The target, a nuclear transport factor 2 family protein from Emcibacter: MTIMTDKNLTETLVALEHRLLEAGATACAATFAELLHDDFVEIGKSGRRFVKSDFPEALSGPAPAVSLSDPELRPVTDTLALLLYTTTVTGRDGHIASQARRSSLWQLTDGRWQMIFHQGTPAGIT

The starting binder, a 116-residue nanobody: EVKLVESGGGLVQPGGSLRLSCAASGSGFILSLMGWYRQTPGKQRDLVADIKSTGGTNYGDSVKGRFTISRDNTKNTVYLQMNSLKPEDTAVYYCYGEYMLLGLYWGQGTQVTVSS

Predicted complex (target, then binder):
């Protein structure tokens, strides 16, 4: 099996992050079932702990505009990678509504990458 | 764009009750967590209560046994039943919500005043 380069793996995991953000916006529960590990945990900005079963059903409606920037991959093992990045939420008027610095831990299981941990920290708008 | 709109605040006598409501609109999803913080002038916001979409609740120590939080996921709405109100409960009550993997949202606040 050929080991992916850090650049290729970064691009792969960033694409999966985009799929999760879009799935939240489009109510695609199948994407969350695919991409979140059964042992997934998030520490929320509220301080509350969330697990995979806490992910709610979607309602119809418009999604926020979210962009992902400055990805940095930190390989931990051949099957475990930490991805660091920034998200920016933009309001309808084009003004920045919020920013967060994020960490996601991704695990390769049976040839598929799944997120096992996520935490976002509010970044001050300066 | 998610907007949280509070209602149900007002003036009440000590020992009385109020029921706050907060509805999320402009959202394509059910919020993972909804709840309430309160703030008196010059102080930090304090947790009152919150509830996960799956039913798990969390209460601030000063309101346990007197306040009950609940939600209706089909309306993306959270409710706070406040019983046995005390003057110390006087504050602006802020609704908040959190969506997993994305963020935290705040309402504009509703005034609750407990005074004879």
């Amino acid at each position: 099996m050929t080991i992916m380069t850090d650049k290729n793996l970064t691009e792969t995991l960033v694409a999966l992050e985009h799929r999760l953000l879009e799935a939240g916006a489009t109510a695609c529960a199948a994407t969350f079932a695919e991409l979140l590990h059964d042992d997934f945990v998030e520490i929320g900005k509220s301080g509350r702990r969330f697990v995979k079963s806490d992910f709610p059903e979607a309602l119809s409606g418009p999604a926020p505009a979210v962009s992902l920037s400055d990805p940095e991959l930190r390989p931990v093992t051949d099957t475990l990678a930490l991805l660091l990045y920034t998200t920016t939420v933009t309001g309808r008027d084009g003004h920045i509504a919020s920013q967060a610095r994020r960490s996601s831990l991704w695990q390769l299981t049976d040839g598929r990458w799944q997120m096992i941990f996520h935490q976002g920290t509010p970044a001050g708008i300066t | 764009e998610v907007k949280l709109v509070e209602s149900g605040g007002g003036l009440v006598q000590p020992g009385g009750s109020l029921r706050l409501s907060c509805a999320a609109s402009g959202s394509g999803f059910i919020l993972s967590l909804m709840g309430w913080y309160r703030q008196t002038p010059g102080k930090q916001r304090d947790l009152v209560a919150d509830i996960k979409s799956t039913g798990g609740t969390n209460y601030g120590d000063s309101v346990k046994g007197r306040f009950t939080i609940s939600r209706d996921n089909t309306k993306n709405t959270v409710y706070l039943q406040m019983n046995s109100l005390k003057p110390e409960d006087t504050a602006v009550y802020y609704c908040y919500g959190e969506y997993m993997l994305l963020g935290l949202y705040w309402g504009q606040g509703t005034q609750v005043t407990v005074s004879s």

In the starting complex, the binder's CDR1 and CDR2 loops lay against a target surface formed by Arg48, Phe50, Asp54 and Pro56, while CDR3 reached target Glu42, Lys45, Ser46, Phe55, Arg102 and His118. Residues were numbered sequentially along each chain, without an antibody scheme. All structures and effects on binding were computed, and none was measured.

In design 1, the Asn58Glu/Met100Arg variant was predicted to bind less strongly than the running best, then the starting nanobody. Binder Glu58 gained a salt bridge to target Arg48. However, where Met100 had rested against target Phe50, Asp54 and Phe55, arginine kept only Phe55. A charged group may have suited this largely aromatic patch poorly.

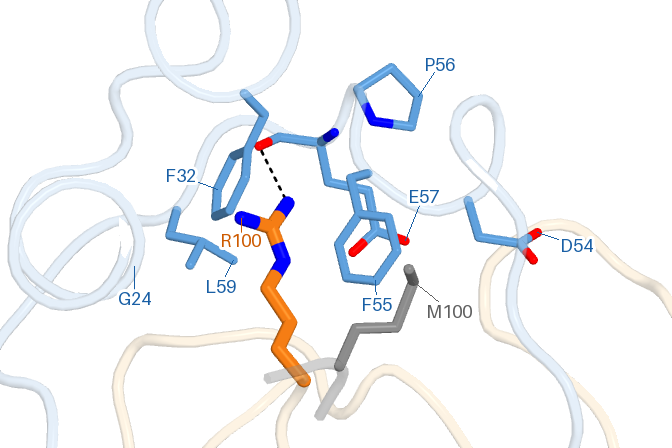
Met100Arg near target Asp54, Phe55 and Pro56, with the old side chain in gray, the new one in orange and target residues in blue. The close-ups each come from a single predicted structure, whose polar contacts are dashed; the text counts only contacts that most of the models share.

Incorporating Glu98Leu/Met100Tyr in design 2 sharply reduced predicted affinity. Binder Glu98 had hydrogen-bonded to target Ser46 and the Lys45 backbone, which a leucine side chain cannot do, and tyrosine may have crowded the space that Met100 had filled. The variant could not be placed reliably on the target, so both explanations remained tentative.

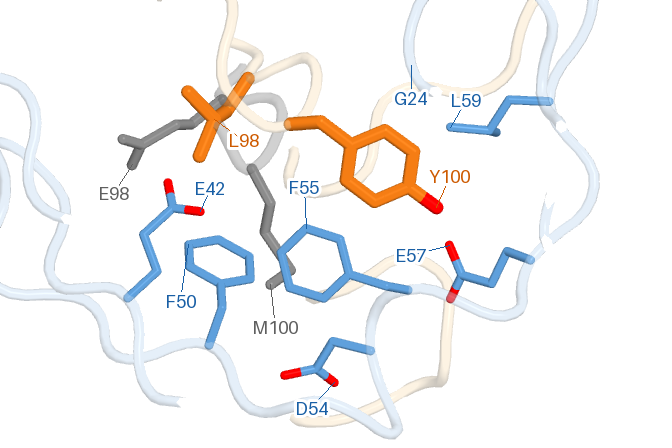
Glu98Leu/Met100Tyr near target Glu42, Phe50, Asp54 and Phe55.

With Phe29Ser/Ile30Val, design 3, the modeled complex formed about as readily as before. Binder Ser29 and Val30 made hydrogen bonds to the backbone of target Gly24 and Glu57, respectively, while CDR3 lost some contact with target Lys45. Gains and losses may have canceled, and the edits were not kept.

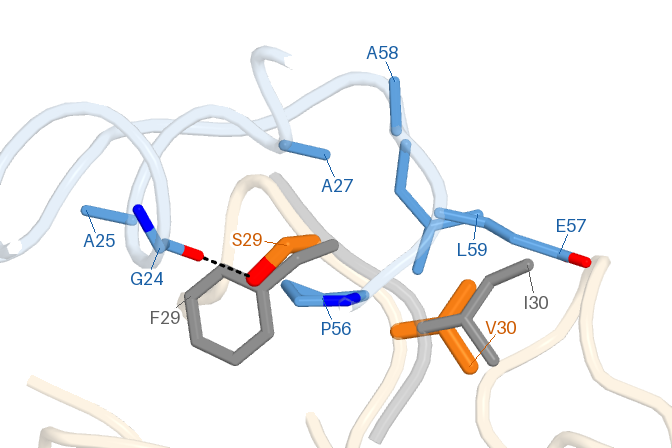
Phe29Ser/Ile30Val beside target Gly24, Pro56, Glu57 and Leu59.

Design 4, Ser53Ala/Glu98Asp, amounted to a downgrade in predicted binding. Binder Ala53 settled against target Pro56, but Asp98 lost the glutamate's hydrogen bonds to target Lys45 and Ser46. Aspartate has the same charge and is one methylene shorter, which suggested that reach mattered here.

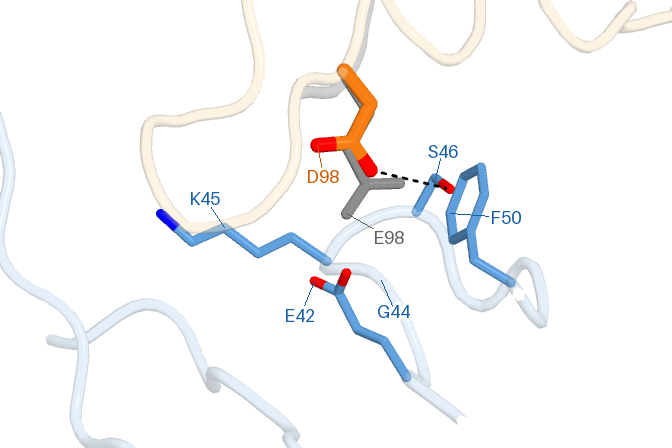
Glu98Asp beside target Gly44, Lys45, Ser46 and Phe50.

Design 5 modeled Ser32Ala/Asn58Pro, which appeared to leave binding essentially unaffected. Binder residue 32 leaned on target Phe50 with or without its hydroxyl, and residue 58 still only grazed target Arg48. Both positions seemed to tolerate these edits, but the starting nanobody remained the running best.

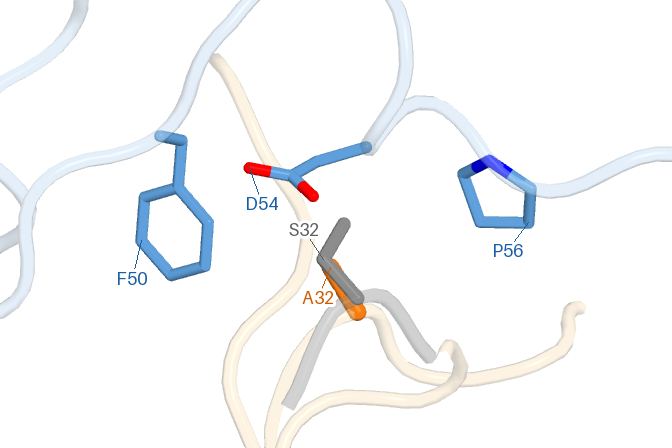
Ser32Ala near target Phe50, Asp54 and Pro56.

The Ser27Pro/Lys52Asn variant, design 6, seemed in the model to bind less strongly than the running best. Binder Lys52 had stretched along target Arg48 and Phe50, hydrogen-bonded to the Arg49 backbone and formed a salt bridge with Asp54. The short, neutral asparagine gave these up. Because binder residue 27 stayed peripheral, losing the lysine was the likelier cause.

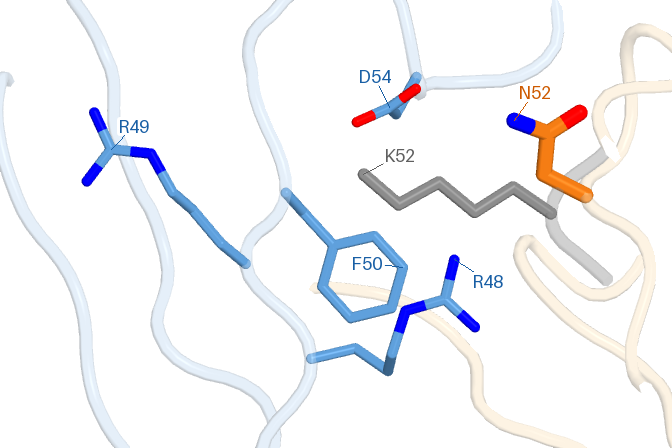
Lys52Asn among target Arg48, Arg49, Phe50 and Asp54.

Introducing Leu31Phe/Ser53Asp in design 7 lowered computed affinity. Binder residue 31 had no persistent target contact in either form. Asp53 replaced a marginal contact with a negative charge close to target Asp54, so repulsion plausibly contributed.

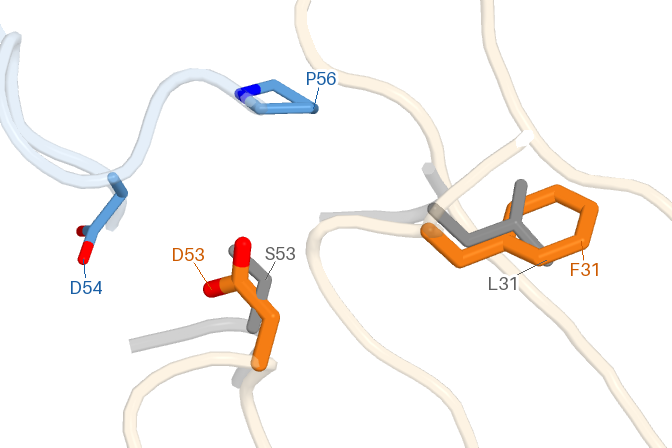
Leu31Phe/Ser53Asp with target Asp54 and Pro56.

After Phe29Leu/Thr54Val, design 8, the complex was predicted to form more readily. Binder Phe29 had only skimmed the surface, whereas leucine nestled against target Ala25 and Pro64. Binder Val54 exchanged threonine's hydrogen bond to target Asp54 for packing against the same residue. A closer nonpolar fit at either position could have helped. This design became the running best.

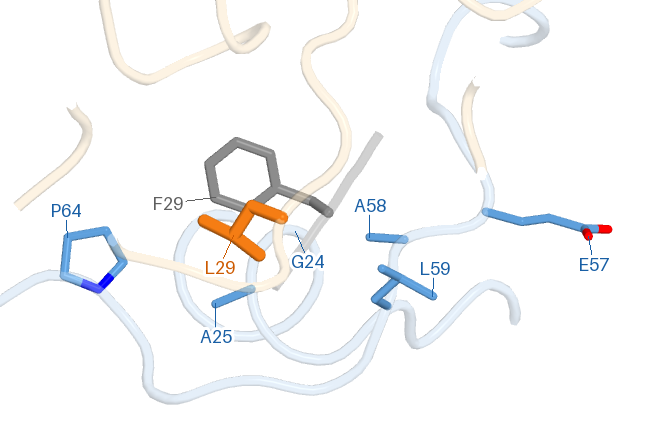
Phe29Leu near target Ala25, Leu59 and Pro64.

Design 9, Leu33Lys/Leu101Tyr, was a severe downgrade to modeled binding, and no dependable arrangement of the complex emerged. Binder Leu33 had lain against target Arg48 and Phe50, where lysine would bring like charges together. Binder Leu101 had fitted among target Leu20, Phe55, Met115 and His118, a mostly nonpolar pocket perhaps too tight for tyrosine.

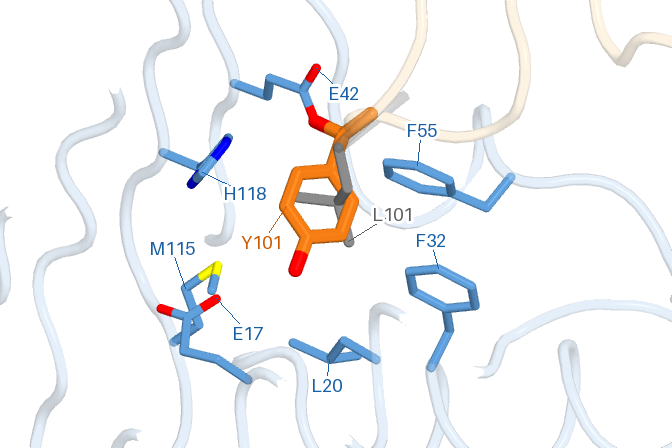
Leu101Tyr among target Leu20, Phe55, Met115 and His118.

Modeled in design 10 was Leu33Thr/Gly56Trp, which appeared to impair binding greatly. Threonine may have been too short and polar to cover target Arg48 and Phe50 as leucine had, and tryptophan added bulk where glycine had just brushed target Arg48. The binder's placement was too uncertain to show new contacts.

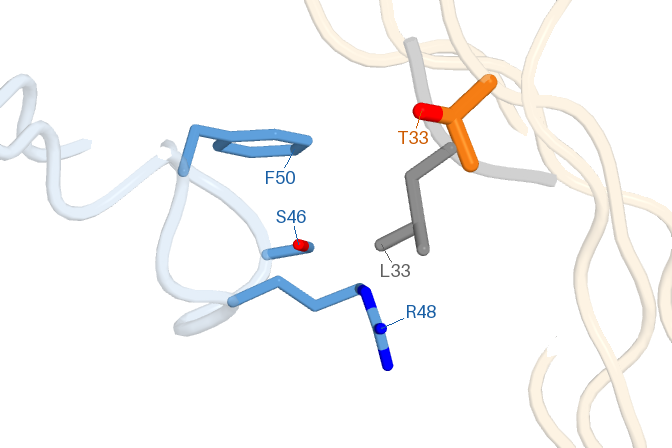
Leu33Thr beside target Ser46, Arg48 and Phe50.

In design 11, the Lys52Phe/Met100Ile variant was expected to bind far less strongly than the running best. Binder Phe52 preserved the lysine's packing but lost its salt bridge to target Asp54 and hydrogen bond to target Arg49, hinting that packing alone was insufficient. Binder Ile100 kept target Phe55 but traded Phe50 and Asp54 for Phe40 and Glu42, a shift that could also have been costly.

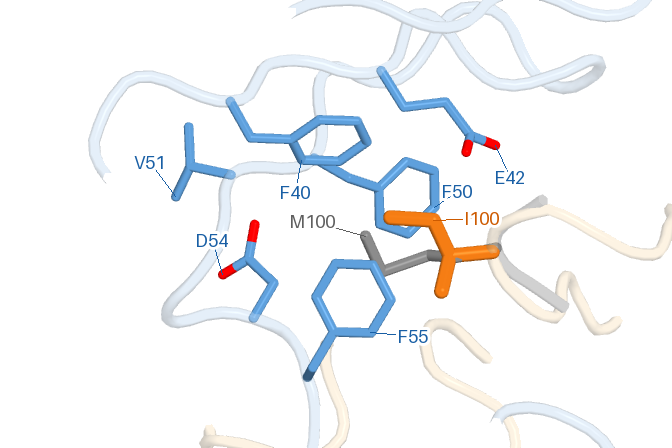
Met100Ile among target Phe40, Glu42, Phe50 and Phe55.

Incorporating Gly28Asn/Gly103Asp in design 12 raised predicted affinity. Both glycines had scarcely engaged the target. Binder Asn28 now lay along target Leu59 to Gly61, hydrogen-bonded to the Ala25 backbone and paired its own backbone with those of Leu59 and Pro62. Binder Asp103 formed salt bridges with target Lys45 and Arg102 and a hydrogen bond with Ser98, complementing a basic patch. Either edit could have supplied the gain, and both entered the running best.

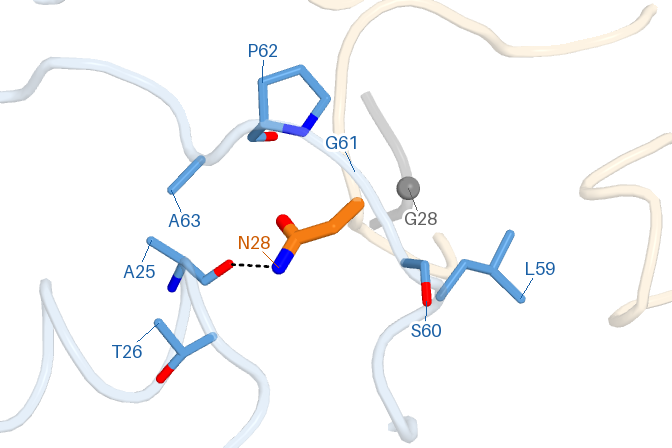
Gly28Asn beside target Ala25, Leu59, Ser60, Gly61 and Pro62.

With Asp50Pro/Gly56Arg, design 13, the modeled complex formed far less readily. Binder residue 50 lost its salt bridge to target Arg48, and binder Lys52 no longer rested on target Arg48 and Phe50, possibly because proline distorted CDR2. A new salt bridge from Arg56 to target Asp54 evidently did not compensate.

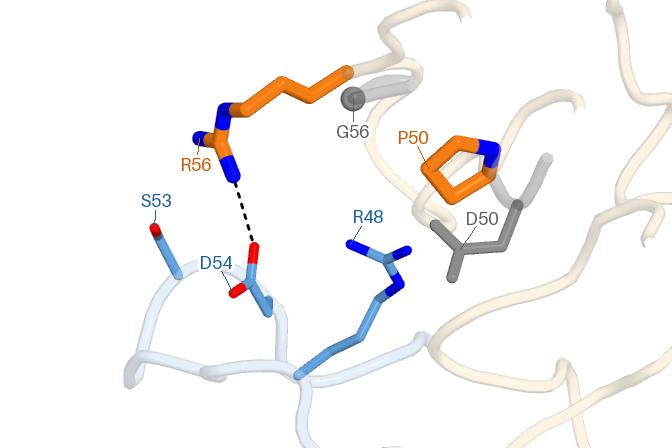
Asp50Pro/Gly56Arg near target Arg48, Ser53 and Asp54.

Design 14, Leu29Gly/Tyr99Arg, represented an upgrade to predicted binding and became the running best. Binder Leu29 had by then become marginal to the interface, as was the glycine replacing it. Tyr99 had packed against target Gly24, Phe55 and Pro56, whereas arginine made only glancing contact with target Leu21 and Pro64. Although binder Leu102 regained target Pro64, the contacts did not explain the improvement.

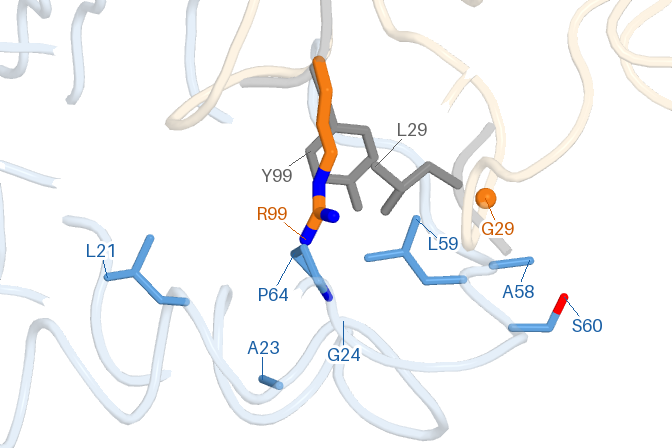
Leu29Gly/Tyr99Arg near target Leu21, Gly24, Leu59 and Pro64.

Design 15 modeled Leu33Tyr/Asp103Ser, which appeared to weaken binding severely. Ser103 lost the aspartate's salt bridges to target Lys45 and Arg102 and its hydrogen bond to Ser98. Binder Tyr33 still covered target Arg48 and Phe50, but binder Ser32 came away from Phe50. Lost charge pairing and added bulk may both have contributed.

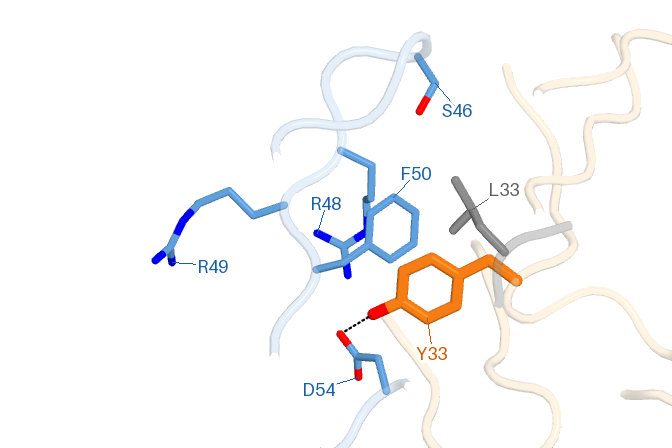
Leu33Tyr beside target Arg48, Arg49 and Phe50.

The Arg99Leu/Asp103Thr variant, design 16, was predicted to bind less strongly than the running best. Binder residue 99 went from slight contact to none that persisted, and binder Leu102 left target Pro64. Threonine at binder position 103, like serine, hardly reached target Lys45 and Ser98, again consistent with a role for the negative charge.

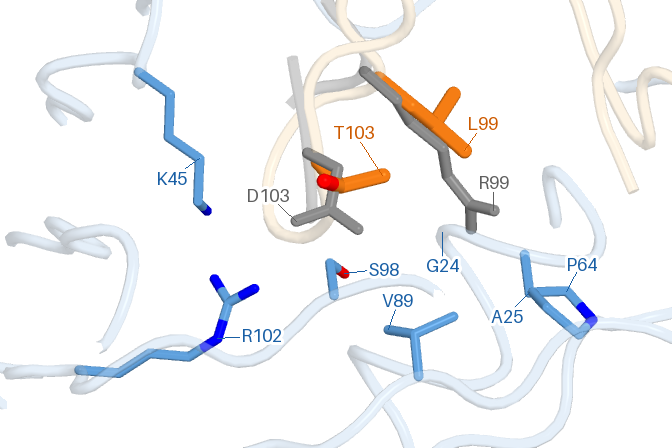
Arg99Leu/Asp103Thr near target Lys45, Pro64, Ser98 and Arg102.

Design 14 was the best overall, with predicted binding far better than at the start. It carried Gly28Asn/Phe29Gly/Thr54Val/Tyr99Arg/Gly103Asp, and its interface was modeled with confidence.

Its sequence: EVKLVESGGGLVQPGGSLRLSCAASGSNGILSLMGWYRQTPGKQRDLVADIKSVGGTNYGDSVKGRFTISRDNTKNTVYLQMNSLKPEDTAVYYCYGERMLLDLYWGQGTQVTVSS

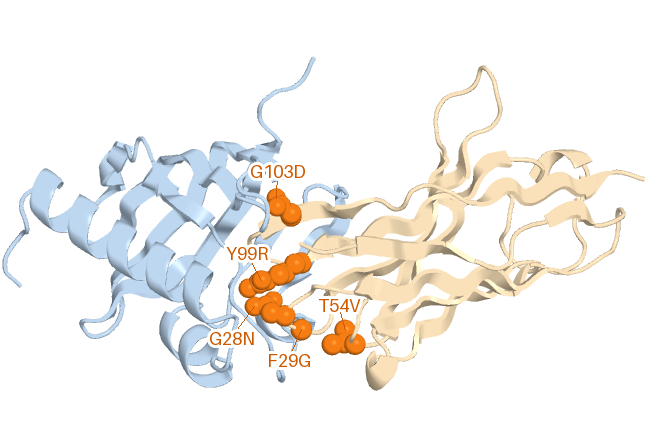
The final complex, with the target in pale blue, the binder in pale orange and side chains that differ from the start as orange spheres.

Because edits came in pairs, preferences at single positions remained inferences. The predictions favored a nonpolar binder core, with Leu33 against target Arg48 and Phe50, a flexible Met100 against target Phe50 and Phe55, and Leu101 in the pocket by target Leu20 and His118. Around it they favored polar side chains of suitable charge and length: binder Asp50 for target Arg48, Lys52 for target Asp54, Glu98 for target Ser46 and the adjoining backbone, and Asp103 for target Lys45 and Arg102. Binder Asn28 suited the backbone of the target loop around Ser60, while binder positions 29 and 99 accepted quite different side chains. The predictions disfavored charged or bulky aromatic replacements in the core, shortening or neutralizing the charged partners around it, and an acid at binder position 53, next to target Asp54.